# Tuning a nanobody against a DUF7053 protein

The starting design is a 126-residue nanobody that sits against the loops and neighbouring strands of its target, a DUF7053 domain-containing protein from Dothideomycetes. All structures and binding effects here are computed with a model, not measured. Numbering is sequential along each chain, not by an antibody scheme.

Target: MFSFNTTAKLHHVTALPVGTTFEAAMEKLQNHDLLMKLDPELHSYETLAPEDATPNTKRYKVTDHMHALPKGLWESTVTFESQITNTDDGVIWVIKAPLGLVQHTSWTVVRNADAGKGKGKEKAADGEESADGEESTQEQSELSLVEEVEIKASRLLVGTVKSKCEENWRGVHGRFIGHLQGVPVKA

Starting design: QVQLQESGGGLVQAGGSLRLSCAASERINEDMSFGWFRQGPGKEREFAAAIILVVGRTYYADSVKGRFTISRDNDKNTVYLQMNSLKPDDTAVYYCAARKNPRIRYGERQSTYDYWGQGTQVTVSS

The two are predicted to dock like this:
């Protein structure tokens, strides 16, 4: 069998609720139990021993439900490794799954008054050096969640994984926002 | 506390090459980020290159892209800046900077880095 690895990339921006502080967003974003439970298919996970000296990365053995038939008729599970790294501006989530699938996801909390408007405002939100001298408005002090995804897999698999990410990301981000607002959310 | 010591600066003719070294006082690990900044005569300190290990990415200022390469050697606790095709405008004091805590964005900003070396002079003659 010939396998030809390829890369797909996705970029998603979600405005956080007005009044969300950077500290509050980061507290939730770096709660690994919360993050893993954003996936409604989560069955269970266990913490694995660290493989390096860095205190910022934790490893998990994650088990998800996998439904090959209509829900409730037949189910199996898939197990993969998640490595979640806390950073000063977000989190990095690496998934190593069967069939050679590797997914790198980063979530960052950024200032962006126009975060819901598309790529042009992404450059303004990335106005990195101007943070010190940039004029502030009510809209510019508001925060957005920026998700960047890189999927490396065989060309036979990458499209399916990409399509699932595209279908699900708004739901995942919506559940995260629910946690920021203190509203119970379904796993 | 990370202490950084630059070396490898000097005088070189235009078109030449030079490799700067930045020795770190601690072992380099995957959470760290390193940057090279430079300050030319009468200019403000500006970004040249960065390596953000946690995402495995390198970043370059437009003025040096294609000519400069940042790299590391974990066995020697050292980060390098290979500078090729040097121009008189590259004349500057070059500073190594480091951050121990991982960060995804803004590797080009000076405020991202907590530790700085004393700098090494690079002079490119015409």
């Amino acid at each position: 069998m010939f396998s030809f690895n390829t890369t797909a990339k996705l970029h998603h921006v979600t405005a956080l609720p007005v009044g969300t502080t950077f500290e509050a967003a980061m507290e939730k974003l770096q709660n690994h139990d919360l993050l893993m439970k954003l996936d409604p298919e989560l069955h269970s996970y266990e913490t694995l021993a660290p493989e390096d000296a860095t205190p910022n990365t934790k490893r998990y053995k994650v088990t998800d439900h996998m439904h090959a038939l209509p829900k409730g008729l037949w189910e199996s599970t898939v197990t993969f490794e998640s490595q979640i790294t806390n950073t000063d501006d977000g989190v990095i989530w690496v998934i190593k799954a069967p069939l050679g699938l590797v997914q790198h996801t980063s979530w960052t909390v950024v200032r962006n008054a126009d975060a819901g408007k598309g790529k042009g405002k992404e450059k303004a939100a990335d106005g990195e050096e101007s943070a010190d001298g940039e004029e502030s408005t009510q809209e510019q002090s508001e925060l957005s969640l920026v998700e960047e995804v890189e999927i490396k897999a065989s060309r036979l698999l990458v499209g399916t994984v990409k399509s699932k990410c595209e279908e699900n990301w708004r739901g995942v981000h919506g559940r995260f926002i629910g946690h920021l607002q203190g509203v119970p959310v379904k796993a | 506390q990370v202490q950084l010591q630059e070396s490898g600066g000097g005088l070189v003719q235009a078109g030449g090459s030079l490799r700067l070294s930045c020795a770190a006082s601690e072992r380099i690990n995957e959470d760290m980020s390193f940057g090279w900044f430079r300050q030319g005569p009468g200019k403000e300190r500006e970004f040249a290159a960065a390596i953000i290990l946690v995402v495995g990415r390198t970043y370059y200022a437009d003025s040096v892209k294609g000519r400069f390469t940042i790299s590391r050697d974990n066995d020697k606790n050292t980060v390098y800046l290979q500078m090729n095709s040097l121009k008189p405008d590259d004349t500057a004091v070059y500073y190594c900077a480091a951050r121990k805590n991982p960060r995804i964005r803004y590797g080009e900003r000076q405020s991202t880095y907590d530790y700085w070396g004393q700098g090494t002079q690079v002079t490119v003659s015409s």

The binder's CDR3 runs along the target's Thr87–Gly90 loop. Binder Arg99 forms a salt bridge with target Asp88, Pro102 pairs backbones with that aspartate, and the binder's Ile104 and Arg105 backbones hydrogen-bond to target Asp89. In CDR1, Asp31 hydrogen-bonds to target Asn56. In CDR2, Val54 and Val55 rest on target Ile92, while Arg57 forms a salt bridge with target Glu148.

## 1. Arg99Lys, Pro102Thr, Arg109Thr

Binder Arg99 and Pro102 hold target Asp88, while Arg109 grazes target Glu129, Ala131 and Asp132. What happens when all three change?

Result: Predicted binding is far weaker, and the model cannot place the variant reliably. A disturbed grip on target Asp88 is plausible, but no single mutation can be blamed.

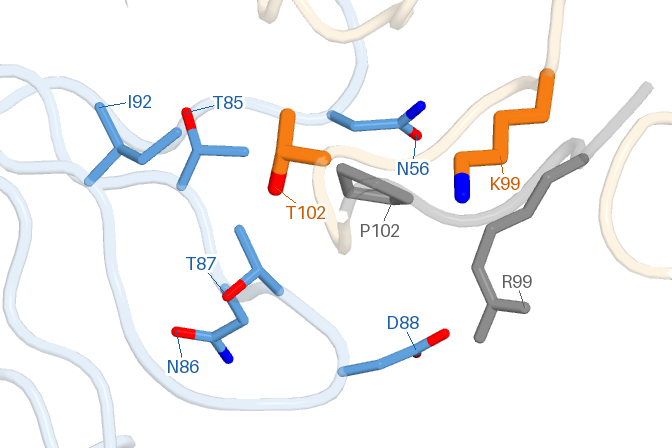
Pro102Thr and Arg99Lys near target Thr87 and Asp88, with old side chains gray, new ones orange and target residues blue. Only one of the repeated predictions is pictured each time, with dashes for its possible hydrogen bonds; the text follows the consensus of the predictions, so the two can differ.

## 2. Asn101Lys

Asn101 in CDR3 only brushes target Asp88. What does a longer, positively charged lysine do here?

Result: Predicted affinity increases, and this variant becomes the current lead. Lys101 lies against target Asn86, Thr87 and Asp88, where its reach and charge probably suit the acidic loop. CDR1 also gains contacts: Asn29 meets target Pro55, Glu30 pairs backbones with target Ala53, and Asp31 bonds to the backbone of target Thr57. Binder Ile104 leaves target Thr108.

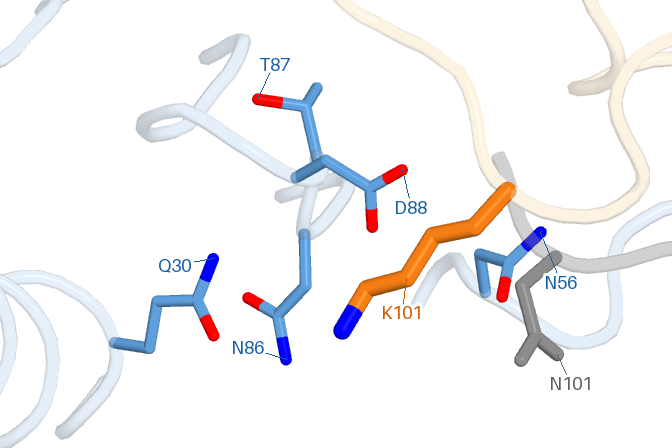
Asn101Lys beside target Asn86, Thr87 and Asp88.

## 3. Arg57Asn

In the current lead, Arg57 has only faint contact with target Ser106 and Glu148. How does asparagine compare?

Result: The mutation is predicted to be very harmful. Asn57 makes no lasting contact, and binder Val55 comes off target His104. The faint original contacts hardly explain so large a drop, though attraction to target Glu148 may matter.

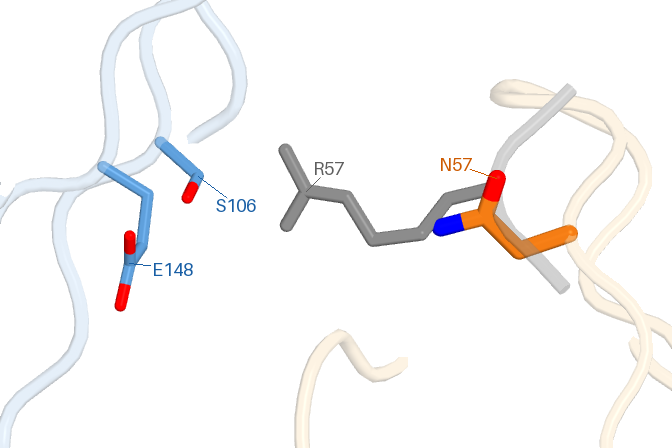
Arg57Asn with target Ser106 and Glu148.

## 4. Lys100His, Lys101Leu, Tyr106Trp

In CDR3, the Lys100 backbone bonds to target Asn56, Lys101 lines target Asn86–Asp88, and Tyr106 contacts target Asp114 and Ala124. What follows from replacing them together?

Result: Predicted affinity decreases sharply. His100 merely skims target Asn56, Leu101 turns to that same residue, and Trp106 has no stable partner. Binder Arg103 gains a salt bridge with target Asp88 but leaves Asp89. Losing lysine beside the acidic loop may contribute, although its effect is not isolated.

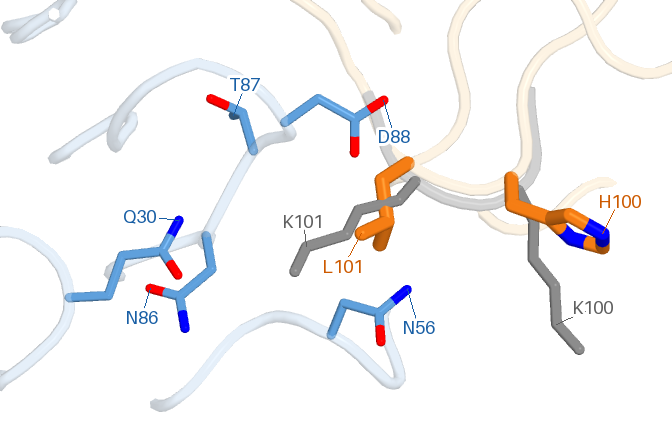
Lys101Leu and Lys100His near target Asn56 and Asn86–Asp88.

## 5. Pro102Gly

Binder Pro102 rests on target Thr87 and pairs backbones with target Asp88. What if glycine replaces it?

Result: By the model, the variant is much less likely to bind. Gly102 only grazes the target loop, the nanobody shifts, and binder Asp31 loses its bonds to the backbones of target Asn56 and Thr57. Proline's ring probably holds CDR3 in a shape that flexible glycine cannot maintain.

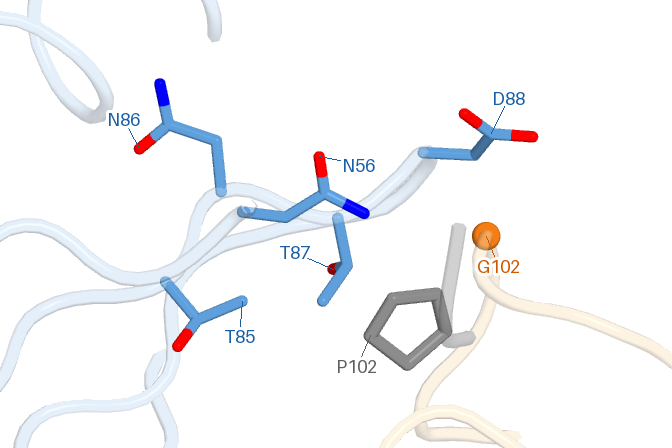
Pro102Gly beside target Thr87 and Asp88.

## 6. Asn29Thr

Asn29 in CDR1 leans on target Pro55. How does a branched threonine fare there?

Result: Predicted binding is weaker. Thr29 only brushes target Ala53 and Pro55, and hydrogen bonds are lost from binder Asp31 to the target Thr57 backbone and from binder Lys100 to target Asn56. Asparagine may help seat CDR1.

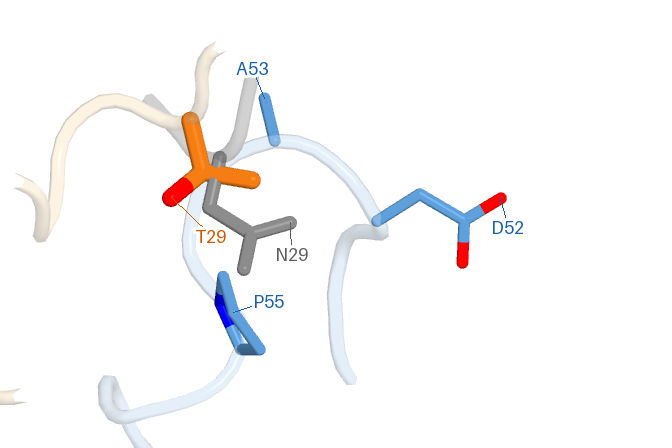
Asn29Thr near target Asp52, Ala53 and Pro55.

## 7. Asp31Thr, Pro102Thr, Arg105Leu

Binder Asp31 bonds to target Asn56 and Thr57, and Pro102 to target Asp88. Binder Arg105 lies across target Thr108 and Val110 and reaches the Asp114 backbone. What does changing this trio do?

Result: The combination is predicted to be harmful. Thr102 hydrogen-bonds to target Asp88 and Leu105 keeps arginine's packing, but the link to target Asp114 disappears. The nanobody moves, and Thr31 scarcely reaches target Asn56. The lost CDR1 bonds may be part of the cost.

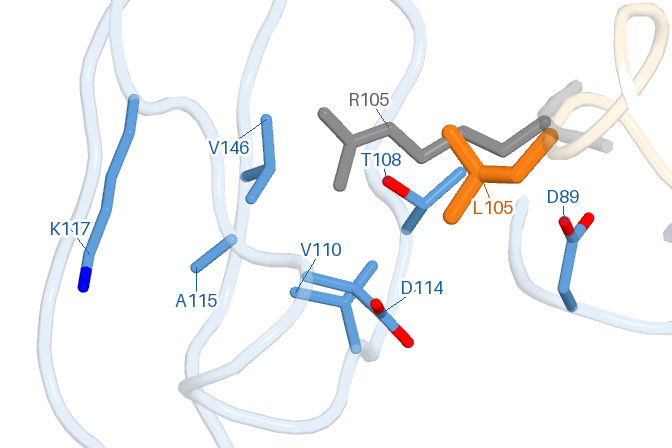
Arg105Leu with target Asp89, Thr108, Val110 and Asp114.

## 8. Arg27Tyr, Pro102Gly, Arg105Ser

Binder Arg27 grazes target Ala53, while Pro102 and Arg105 make backbone bonds to target Asp88 and Asp89. How does the design respond when all three are exchanged?

Result: Predicted affinity decreases steeply, and no dependable arrangement emerges. Pro102Gly is damaging alone, so it could account for much of this.

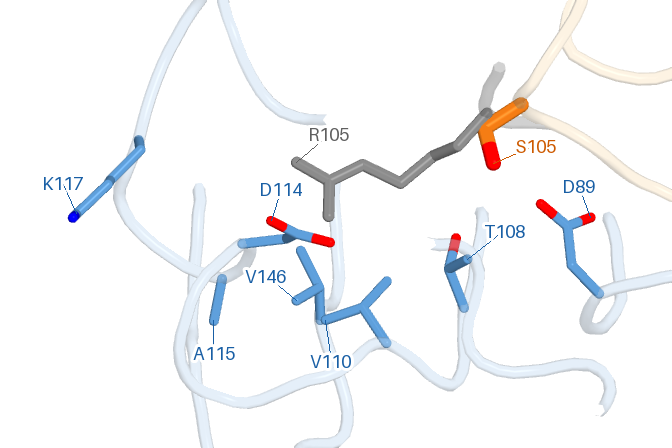
Arg105Ser, overlaid on the current lead's pose, near target Asp89, Thr108 and Val110.

## 9. Pro102Val

Valine is nonpolar and close to proline in size. What happens when it takes binder Pro102's place against target Thr87 and Asp88?

Result: Predicted binding is much weaker. Val102 keeps the local contacts, yet the nanobody shifts and CDR1 loses contacts with target Ala53, Thr54 and Pro55. This suggests that proline's backbone constraint helps position the wider interface.

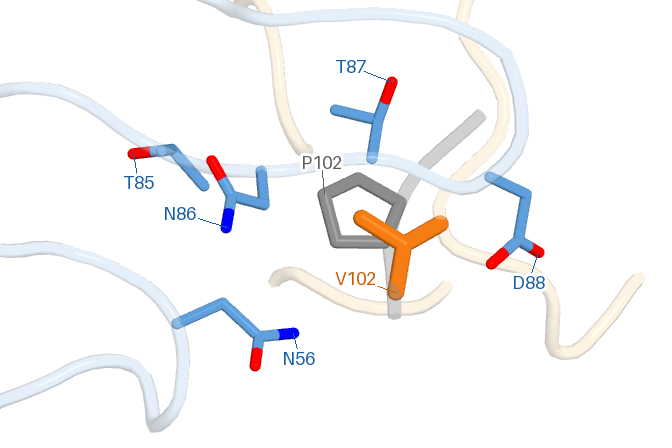
Pro102Val next to target Thr87 and Asp88.

## 10. Pro102Gln

What about polar glutamine at the same spot, where binder Pro102 meets target Thr87 and Asp88?

Result: Predicted affinity decreases, though less than with valine or glycine. Gln102 preserves the local contacts, and binder Arg57 gains bonds to the backbones of target His104 and Glu148. However, the pose changes and CDR1 sheds the same contacts as with valine, again pointing to a shaping role for proline.

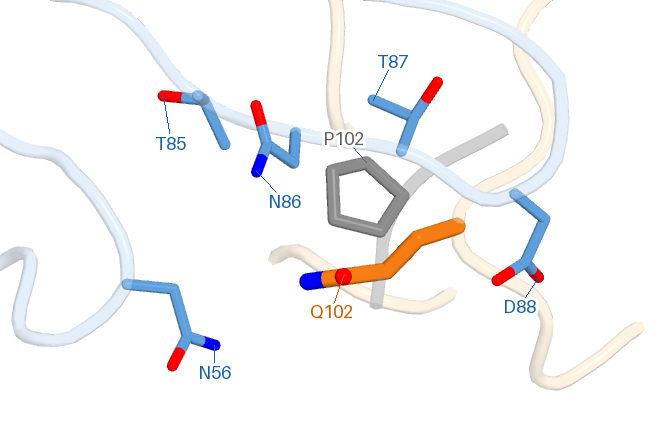
Pro102Gln alongside target Thr87 and Asp88.

## 11. Val54Ile, Lys101Asn, Arg103Pro

Binder Val54 touches target Ile92, and Lys101 lines target Asn86–Asp88. Binder Arg103 lies against target Asp88 and Asp89 and forms a salt bridge with Asp126. What do these three mutations bring?

Result: The model finds the variant far less likely to bind and gives it no trustworthy position. A likely cause is the removal of two positive charges beside an acidic surface, though the new proline could also distort CDR3.

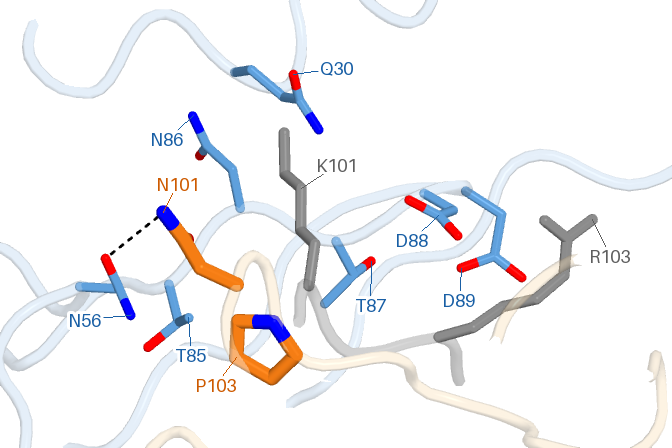
Lys101Asn and Arg103Pro near target Asn86–Asp89.

## 12. Arg103Phe

Binder Arg103 sits among target Asp88, Asp89 and Asp126. What is the effect of an aromatic ring in its place?

Result: This mutation alone is predicted to be very harmful, leaving the nanobody's placement uncertain. Phenylalanine offers bulk without a charge or hydrogen-bond donor, so it probably makes a poor neighbour for these carboxylates.

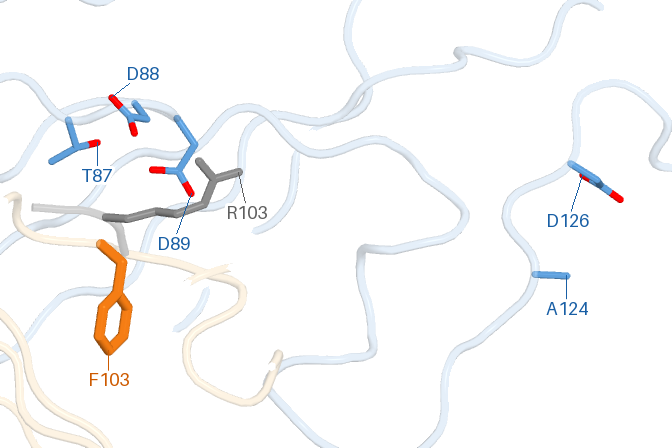
Arg103Phe with target Asp88, Asp89 and Asp126.

## 13. Arg57Ser, Arg103Thr, Arg109Gly

Binder Arg57 skims target Ser106 and Glu148, Arg103 pairs with target Asp126, and Arg109 bonds to the target Glu122 backbone. What if all become small and neutral?

Result: Predicted binding is far weaker, with no reliable pose. Reduced attraction to the acidic target is a reasonable inference, consistent with the single mutations at binder positions 57 and 103.

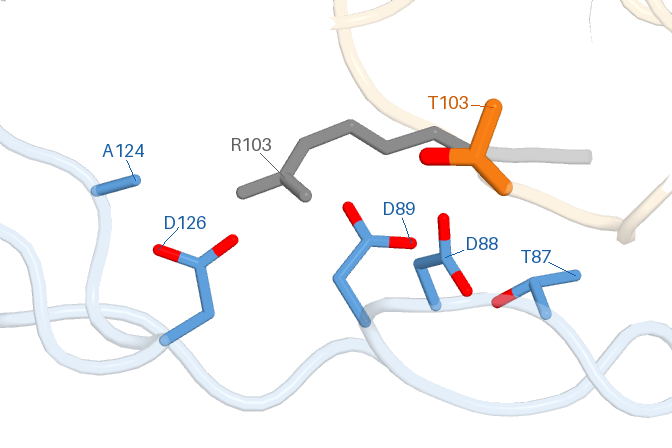
Arg103Thr, overlaid on the current lead's pose, near target Asp88, Asp89 and Asp126.

## 14. Asp31Thr, Arg105Asn, Arg109Tyr

Binder Asp31 bonds to target Asn56 and Thr57, Arg105 covers target Thr108 and Val110, and Arg109 reaches target Glu122. How do uncharged replacements fare?

Result: Predicted affinity decreases greatly. Asn105 hydrogen-bonds to target Thr108 and Lys119 but leaves Val110, Thr31 rests on target Asn56 without hydrogen bonds, and Tyr109 finds no steady partner. The nanobody shifts and CDR1 loses further contacts, which may contribute to the drop.

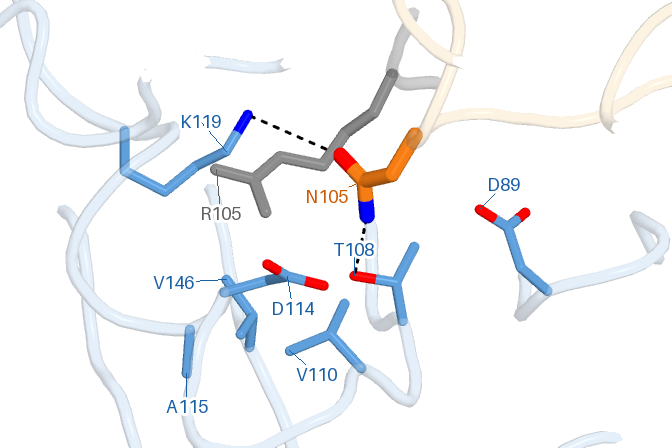
Arg105Asn beside target Thr108, Val110 and Lys119.

## 15. Val55Ile, Lys100His, Tyr106Glu

Binder Val55 touches target His104, the Lys100 backbone bonds to target Asn56, and Tyr106 hydrogen-bonds to target Asp114. What comes of changing these together?

Result: The set is predicted to be helpful, and all three mutations join Lys101 in the current lead. Ile55 spans target Ile92 and His104, while His100 retains the backbone bond. Glu106 puts a like charge near target Asp114, and binder Arg105 loses its bond to that residue. Fuller nonpolar packing may outweigh these apparent costs, but no mutation can be credited individually.

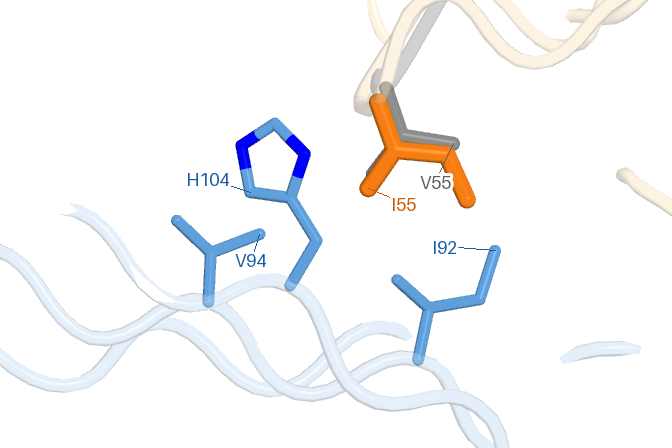
Val55Ile with target Ile92, Val94 and His104.

## 16. Glu30Trp, Asp31Thr, Ile104Tyr

Binder Glu30 pairs backbones with target Ala53, and Asp31 bonds to target Asn56 and Thr57. Binder Ile104 nestles among target Thr87, Gly90, Ile92 and Ser106. What do two aromatics and a threonine do here?

Result: Binding becomes much less likely by the model, which settles on no convincing pose. Tyrosine may crowd the site that isoleucine fills, though the CDR1 mutations could matter as much.

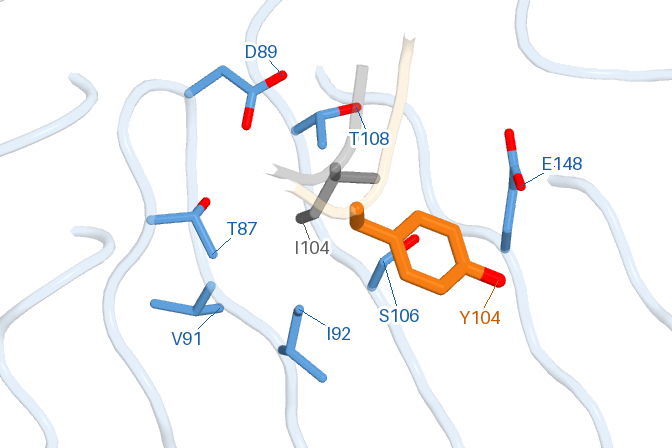
Ile104Tyr among target Thr87, Ile92, Ser106 and Thr108.

## 17. Asn29Thr

Binder Asn29 still leans on target Pro55. How does threonine behave in the updated lead?

Result: Predicted binding is again weaker. Thr29 keeps the contact this time, but binder Asp31 loses a bond to target Thr57, His100 loses its bond to target Asn56, and Lys101 leaves target Asp88. Both tests suggest an indirect effect on nearby hydrogen bonds.

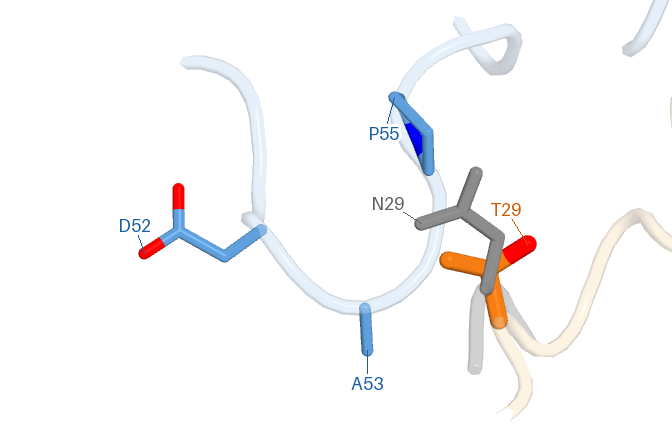
Asn29Thr beside target Asp52, Ala53 and Pro55.

## 18. Val54Ile

Val54 in CDR2 rests on target Ile92. What difference does one more carbon make?

Result: The mutation is predicted to be harmless but brings no clear gain, so it is not kept. Ile54 stays on target Ile92. Changes elsewhere may cancel out: binder Ile55 gains a backbone bond to target His104, for example, while Asp31 loses a bond to target Asn56.

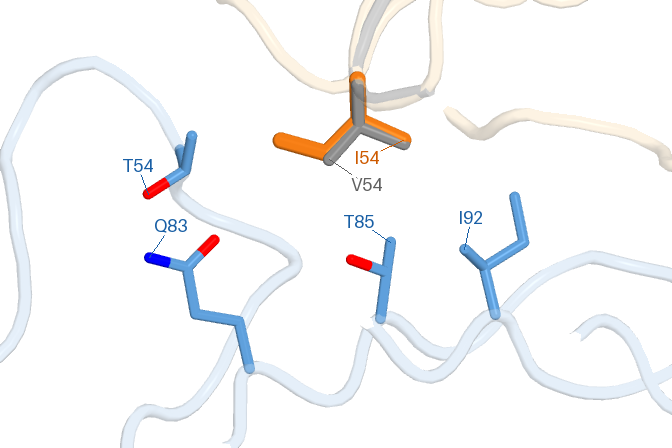
Val54Ile near target Thr85 and Ile92.

## The final design

The best design overall is variant 15, which carries Val55Ile, Lys100His, Asn101Lys and Tyr106Glu. Its predicted binding is stronger than the starting design's, and its interface is modelled with confidence.

Final design: QVQLQESGGGLVQAGGSLRLSCAASERINEDMSFGWFRQGPGKEREFAAAIILVIGRTYYADSVKGRFTISRDNDKNTVYLQMNSLKPDDTAVYYCAARHKPRIREGERQSTYDYWGQGTQVTVSS

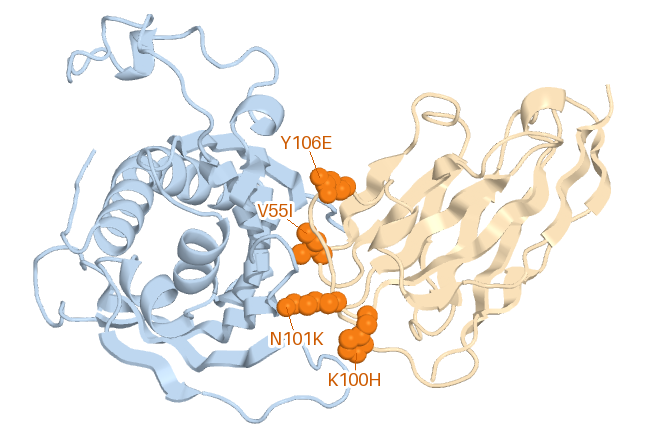
The whole final complex, with the target pale blue, the binder pale orange and side chains that differ from the start as orange spheres.

## What does this target want from a binder?

The predictions favor a well-shaped, positively charged CDR3 against the target's Asp88–Asp89 loop. That means lysine at binder position 101, proline at 102 and arginine at 103. Binder Ile104 and Arg105 add backbone bonds to the loop and pack against the adjoining strands, although neither is tested alone.

In CDR2, the model favors branched nonpolar side chains over target Ile92 and His104, with valine or isoleucine at 54 and, as part of a combined change, isoleucine at 55. It also favors keeping binder Arg57 near target Glu148. In CDR1, Asn29, the Glu30 backbone and Asp31 hold the target's Ala53–Thr57 stretch through packing and hydrogen bonds.

The predictions argue against replacing binder Pro102, removing the positive charges at 57, 101 or 103, or putting threonine at 29. Threonine at 31 is also suspect, though it appears only in combinations. Even a replacement that keeps its own contacts can weaken predicted binding, apparently by loosening CDR1's hold on the target.